The target is HspR, a bacterial heat shock transcriptional regulator of the MerR family.

Target sequence: MSHPIEYYEPVFTIGTIAKKIGVAVQTIRMYEQEGLIIPYKTETGRRMYSLFDLDRLACIRRMITEEGINIQGIKRIFSFIPCWEFKGGLDNDCLSCPAYYDALGPCWSLRNKGEKCLTEDCRQCEVYRLDFHCNKLKSVIFGHDDKHKEQK

Starting nanobody, numbered sequentially along the chain: QVQLVETGGGLVQAGGSLRLSCAASGNIFRPTLVGWYRQAPGKQRELVAAILRSGVIIYADSVQGRFTISRDNAKNAVYLQMNSLTPEDTAVYFCNAIYYKSEPSPDIETYWGQGTQVTVSS

All structures and binding changes here came from a computational model judging predicted interfaces, and none was measured.

## Trial 1: Y100->R

The model suggested that Y100->R in CDR3 left affinity higher than before. The tyrosine had only packed on target D131. Arginine kept that packing and added a salt bridge to D131 and a hydrogen bond to the target's R129 backbone. Pairing a charge with this acidic loop residue probably explained the gain, and the variant became the current lead.

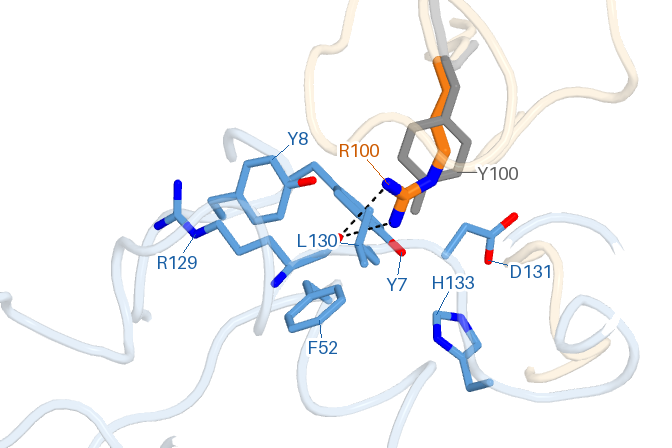
Y100->R near target R129 and D131, with the old side chain gray, the new one orange and target residues blue. In every panel, a dashed line is a polar contact in that particular model; the text counts only contacts that most of the models share.

## Trial 2: I58->Y and P104->L

Binding was evaluated for I58->Y in CDR2 with P104->L in CDR3, which together were predicted to help. Y58 kept the isoleucine's contact with target K20 and traded L54 for F12, a plausible partner for an aromatic ring. L104 kept target V140 and reached G143, giving up the proline's contacts with L130, D131 and S139. Neither substitution could be credited alone, and both were carried forward.

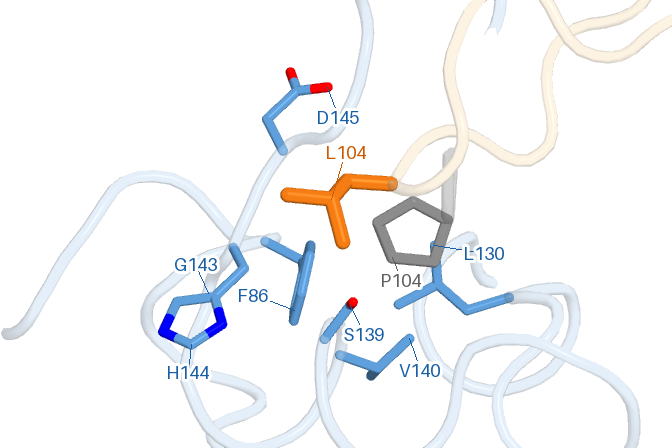
P104->L near target S139, V140 and G143.

## Trial 3: V56->F and L104->R

The variant with V56->F in CDR2 and L104->R in CDR3 was predicted to be better able to bind. F56 extended the valine's packing on target L54 and A58 to K20 and I21, apparently covering more nonpolar helix surface. R104 still touched target G143, but also packed on F86, formed a salt bridge with E85 and hydrogen-bonded to the V140 and I141 backbones. Either could have driven the gain, and the pair entered the current lead.

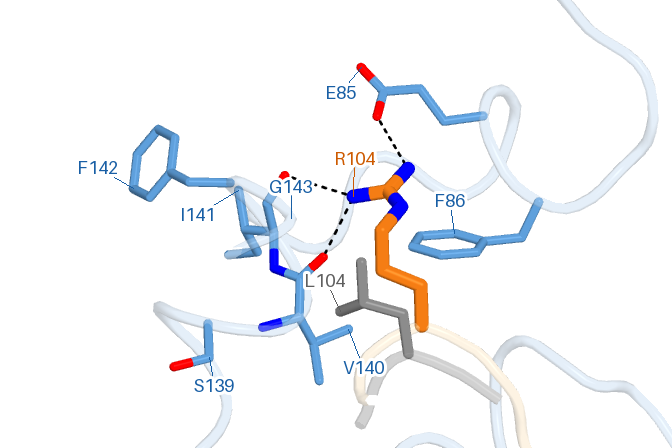
L104->R near target E85, F86, V140 and I141.

## Trial 4: R53->K and G55->Y

Together, R53->K and G55->Y in CDR2 greatly weakened predicted binding. K53 kept the arginine's salt bridge to target D131 and added one to D55, while Y55 packed on target A58, where the glycine had only grazed R62. However, the pose shifted, and binder residues 53 and 54 lost their hydrogen bonds to D55. A ring replacing glycine may have distorted the loop, though the lysine could have contributed. Both were dropped.

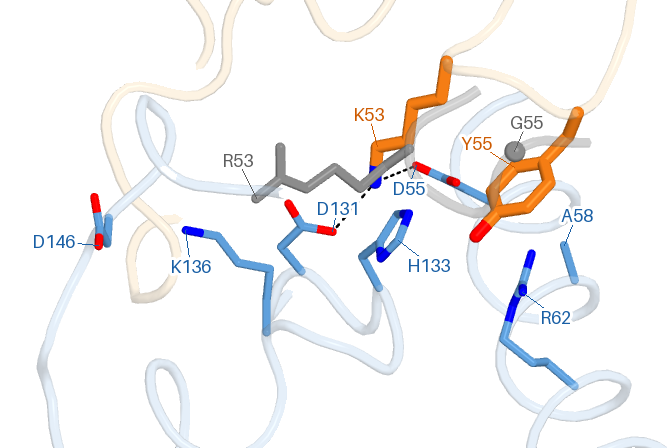
R53->K and G55->Y near target D55, A58 and D131.

## Trial 5: F29->W and R30->D

The model suggested that F29->W with R30->D in CDR1 left affinity about where it was. Neither aromatic at position 29 held a steady contact. R30 had only brushed target K136 and D146, whereas D30 formed a salt bridge with K136. That bridge brought no net benefit, perhaps because it was exposed to water. The current lead stayed unchanged.

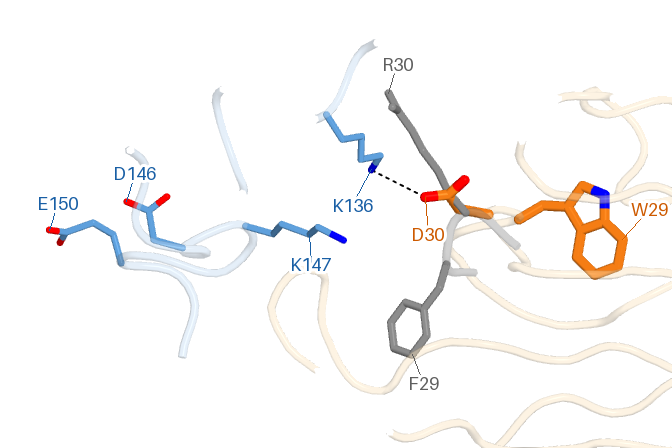
F29->W and R30->D near target K136, D146 and K147.

## Trial 6: L33->F and L52->E

L33->F in CDR1 and L52->E in CDR2 were evaluated together and hurt predicted binding. F33 packed on target I5 and L51, where the leucine had made little contact. L52 had packed on target L54 and D55, but E52 kept only L54 and put a negative charge beside D55. Repulsion may explain why the pose shifted and binder R53 and S54 lost their backbone hydrogen bonds to D55. Neither substitution was kept.

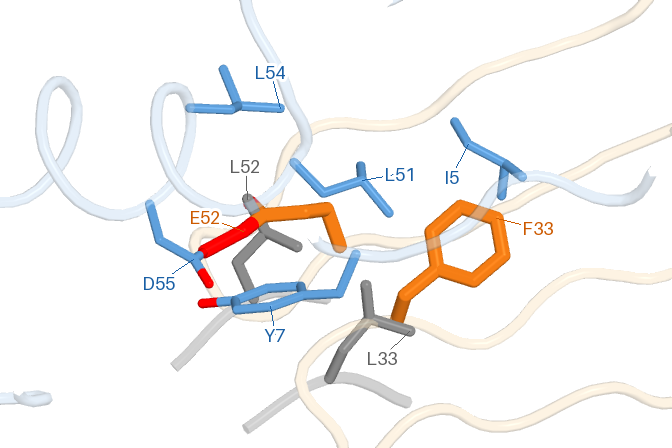
L33->F and L52->E near target I5, L51, L54 and D55.

## Trial 7: S54->A and E103->G

With S54->A in CDR2 and E103->G in CDR3, the binder was predicted to be less able to bind. A54 kept the backbone hydrogen bond to target D55 but lost the serine's side-chain bond to D55 and backbone bond to R62. G103 gained a backbone bond to target D131 while giving up the K136 salt bridge and S139 packing. Either loss might have mattered, and both substitutions were dropped.

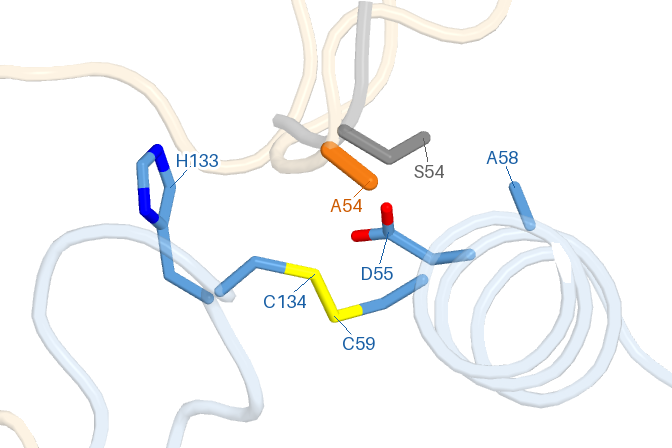
S54->A near target D55 and A58.

## Trial 8: S54->Q

On its own, S54->Q weakened predicted binding. Glutamine packed on target A58, C59 and H133 and hydrogen-bonded to the F132 backbone, but the serine's bonds to D55 and R62 disappeared. The new contacts apparently could not replace that short-range anchoring, so serine stayed.

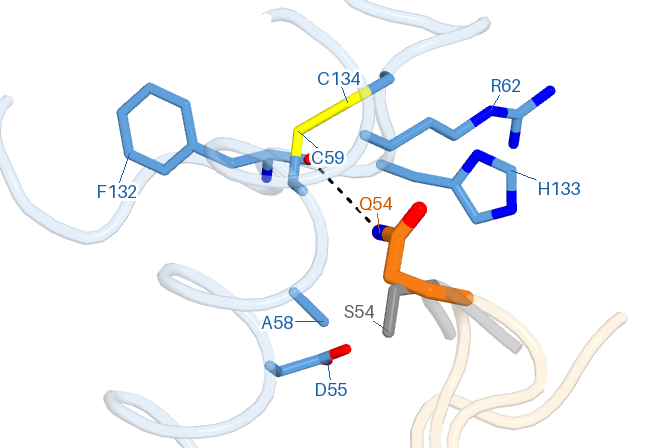
S54->Q near target D55, A58, C59, F132 and H133.

## Trial 9: L52->R and I108->L

The model suggested that L52->R in CDR2 with I108->L in CDR3 left affinity far lower. L52 had packed on target L54 and D55, and I108 on target Y8. The variant could not be placed reliably, so there were no new contacts to interpret. Arginine may have fitted the leucine's site poorly despite the nearby acid, but the cause was unresolved. The pair was discarded.

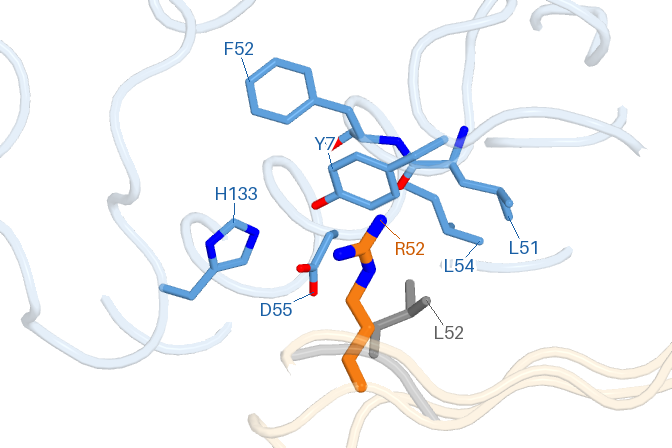
L52->R, overlaid on the earlier design's pose, near target L51, L54 and D55.

## Trial 10: L52->S and R100->G

Binding was evaluated for L52->S with R100->G, which were predicted to hurt it badly. S52 replaced the leucine's packing with a hydrogen bond to target D55, and binder R53 and S54 lost their backbone bonds to that residue. G100 lost the arginine's D131 salt bridge and its hydrogen bonds to target Y8 and R129. Disturbing both sites probably compounded the damage, and neither substitution was retained.

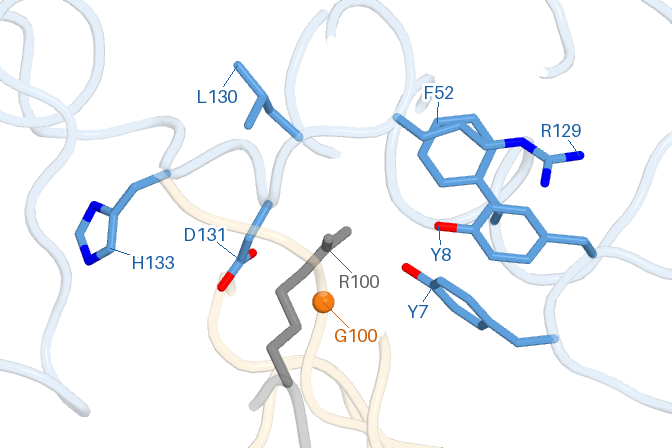
R100->G near target Y8, R129 and D131.

## Trial 11: S54->R

The S54->R variant was predicted to be less able to bind. R54 kept the backbone hydrogen bond to target R62 and packed against it, but this brought like charges together, and the bonds to D55 were gone. As with glutamine, a longer side chain seemed unable to do the serine's job. It was not kept.

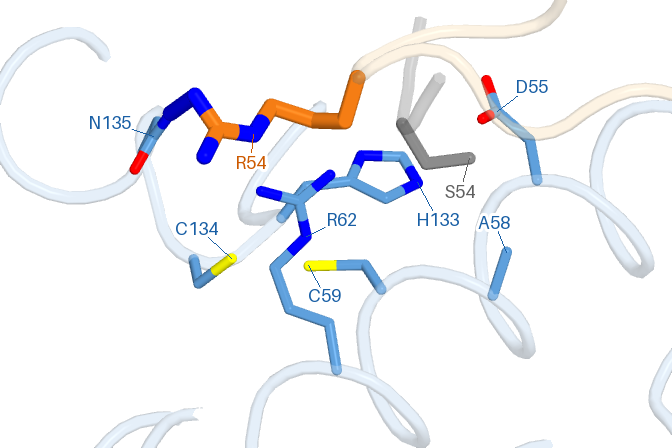
S54->R near target D55 and R62.

## Trial 12: F29->W

F29->W alone left predicted binding about as it was. Again, neither ring made steady contact with the target. Read alongside trial 5, this suggested that R30->D had also been roughly neutral. The current lead kept its phenylalanine.

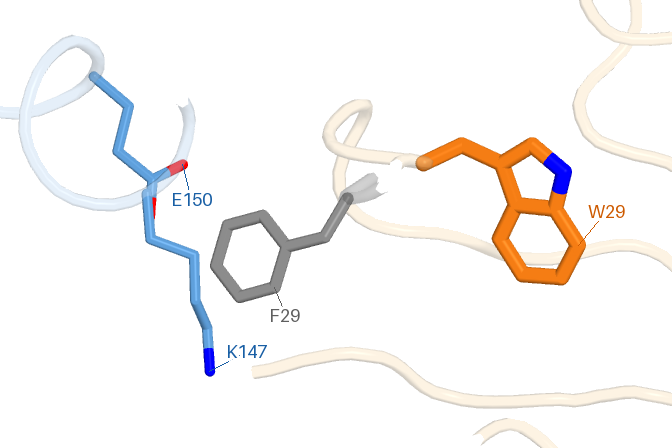
F29->W near target K147 and E150.

## Trial 13: L52->T

The model suggested that L52->T left affinity lower than before. Threonine packed on target D55 and hydrogen-bonded to it, but lost L54. Binder R53 and S54 also lost their backbone bonds to D55, as they had in the E52 and S52 variants. This single substitution implied that leucine helped seat CDR2 on the helix, and L52 stayed.

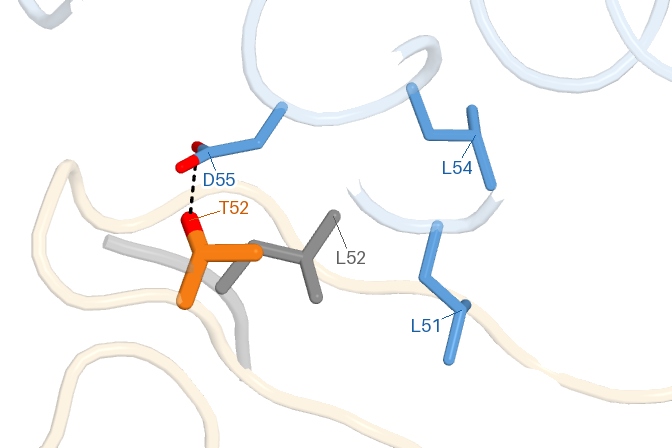
L52->T near target L51, L54 and D55.

## Trial 14: I98->A

Binding was evaluated for I98->A in CDR3, which was predicted to help. The isoleucine had only grazed target Y7, and alanine made no steady contact. Elsewhere, binder L33 settled onto Y7, and binder L52 and Y58 onto target L51. Meanwhile L52 left target L54, and binder R100 lost its Y8 hydrogen bond and D131 packing. Removing bulk may have let the surfaces fit better, though these mixed changes did not clearly explain the gain. The variant became the current lead.

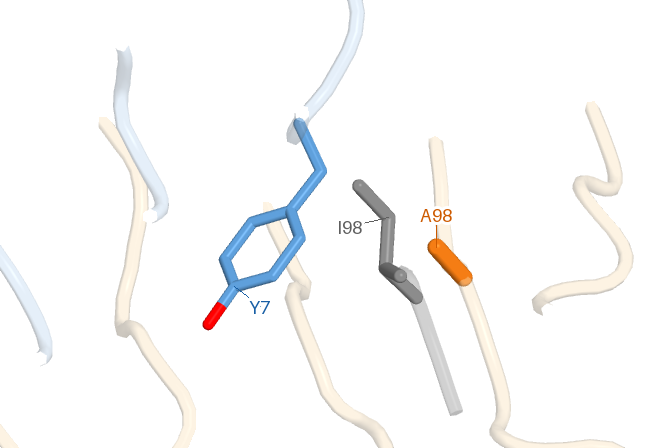
I98->A near target Y7.

## Trial 15: R53->N and Y58->Q

The variant combining R53->N and Y58->Q in CDR2 was predicted to be far less able to bind. N53 packed on target H133 but lacked the arginine's D131 salt bridge and backbone bond to D55. Y58 had covered target F12, K20, L51 and L54, whereas Q58 made only glancing contacts. The lost charge pair and lost aromatic packing were both plausible causes, and both substitutions were dropped.

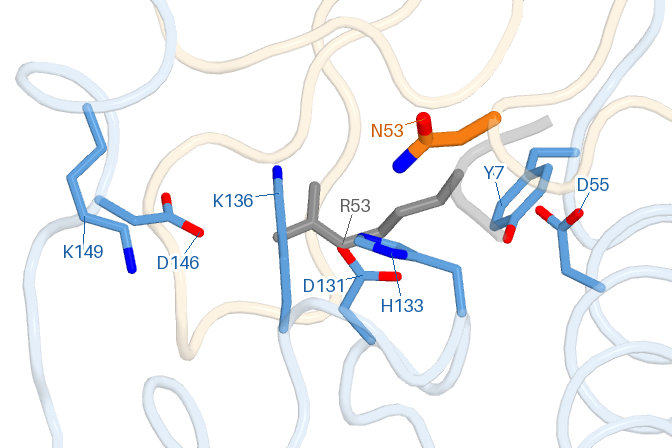
R53->N near target D55, D131 and H133.

## Trial 16: S54->K

S54->K greatly weakened predicted binding. Lysine packed only on target N135, with none of the serine's hydrogen bonds to D55 or R62, and binder L52 and Y58 came off target L51. The long side chain probably unseated the surrounding loop. The current lead was unchanged.

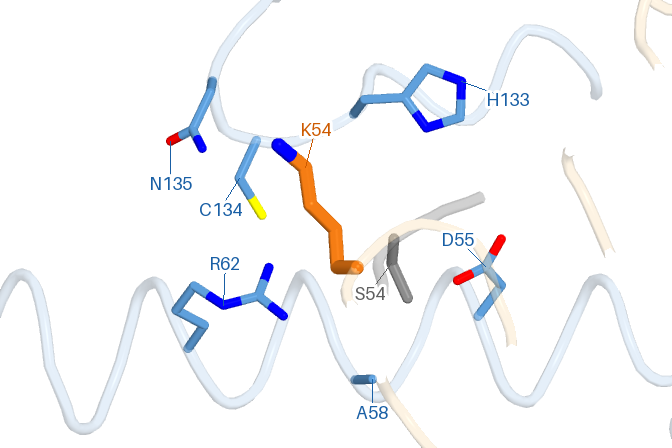
S54->K near target D55, R62 and N135.

## Trial 17: S54->Y

The model suggested that S54->Y left affinity lower than before. Tyrosine kept the backbone bond to target R62 and packed on K136, but lost the bonds to D55. Its hydroxyl presumably sat too far out to stand in for the serine's, and it was not adopted.

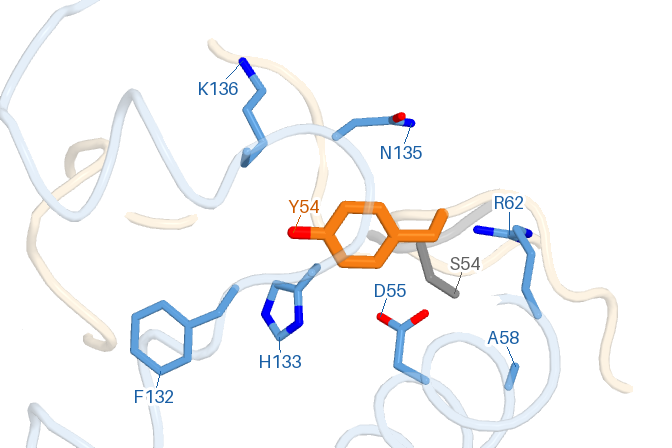
S54->Y near target D55, R62 and K136.

## The final design

The best design came from trial 14 and carried V56->F, I58->Y, I98->A, Y100->R and P104->R relative to the start. It was predicted to bind far better than the starting nanobody, with a confidently modelled interface.

Final sequence: QVQLVETGGGLVQAGGSLRLSCAASGNIFRPTLVGWYRQAPGKQRELVAAILRSGFIYYADSVQGRFTISRDNAKNAVYLQMNSLTPEDTAVYFCNAAYRKSERSPDIETYWGQGTQVTVSS

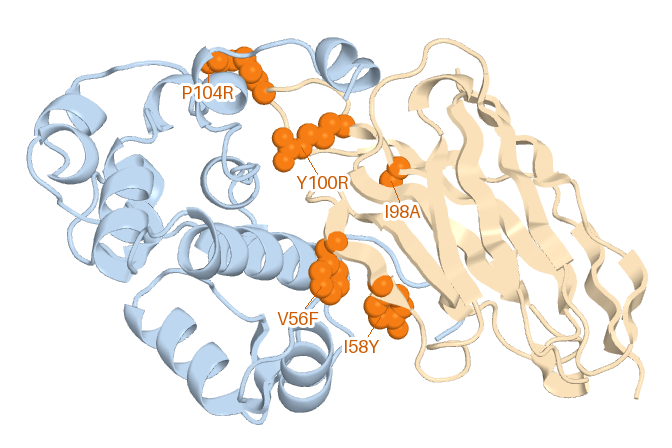
The final complex, with the target pale blue, the binder pale orange and side chains that differ from the start shown as orange spheres.

## What the target wanted

The predictions favored a CDR2 seated closely on the target helix bearing D55. That meant nonpolar leucine at binder position 52 and serine at 54, whose small hydroxyl side chain bonded to D55. Aromatics at 56 and 58 covered the patch around target F12, K20, I21, L51 and L54, although each arrived alongside another substitution.

They also favored arginines facing the target's acids, with binder R53 and R100 at D131 and R104 at E85. Only R100's benefit was shown in isolation. Alanine was preferred to isoleucine at binder position 98, while the substitutions at 29 and 30 made little difference. Binder Y37 and W112 on target P4, and P106 on target Y8 and R129, persisted in the final interface but were never varied.

The predictions argued against larger side chains at binder position 54, polar or charged ones at 52 and, less certainly, bulk at 55. New contacts repeatedly failed to compensate when CDR2 lost its hydrogen bonds to target D55.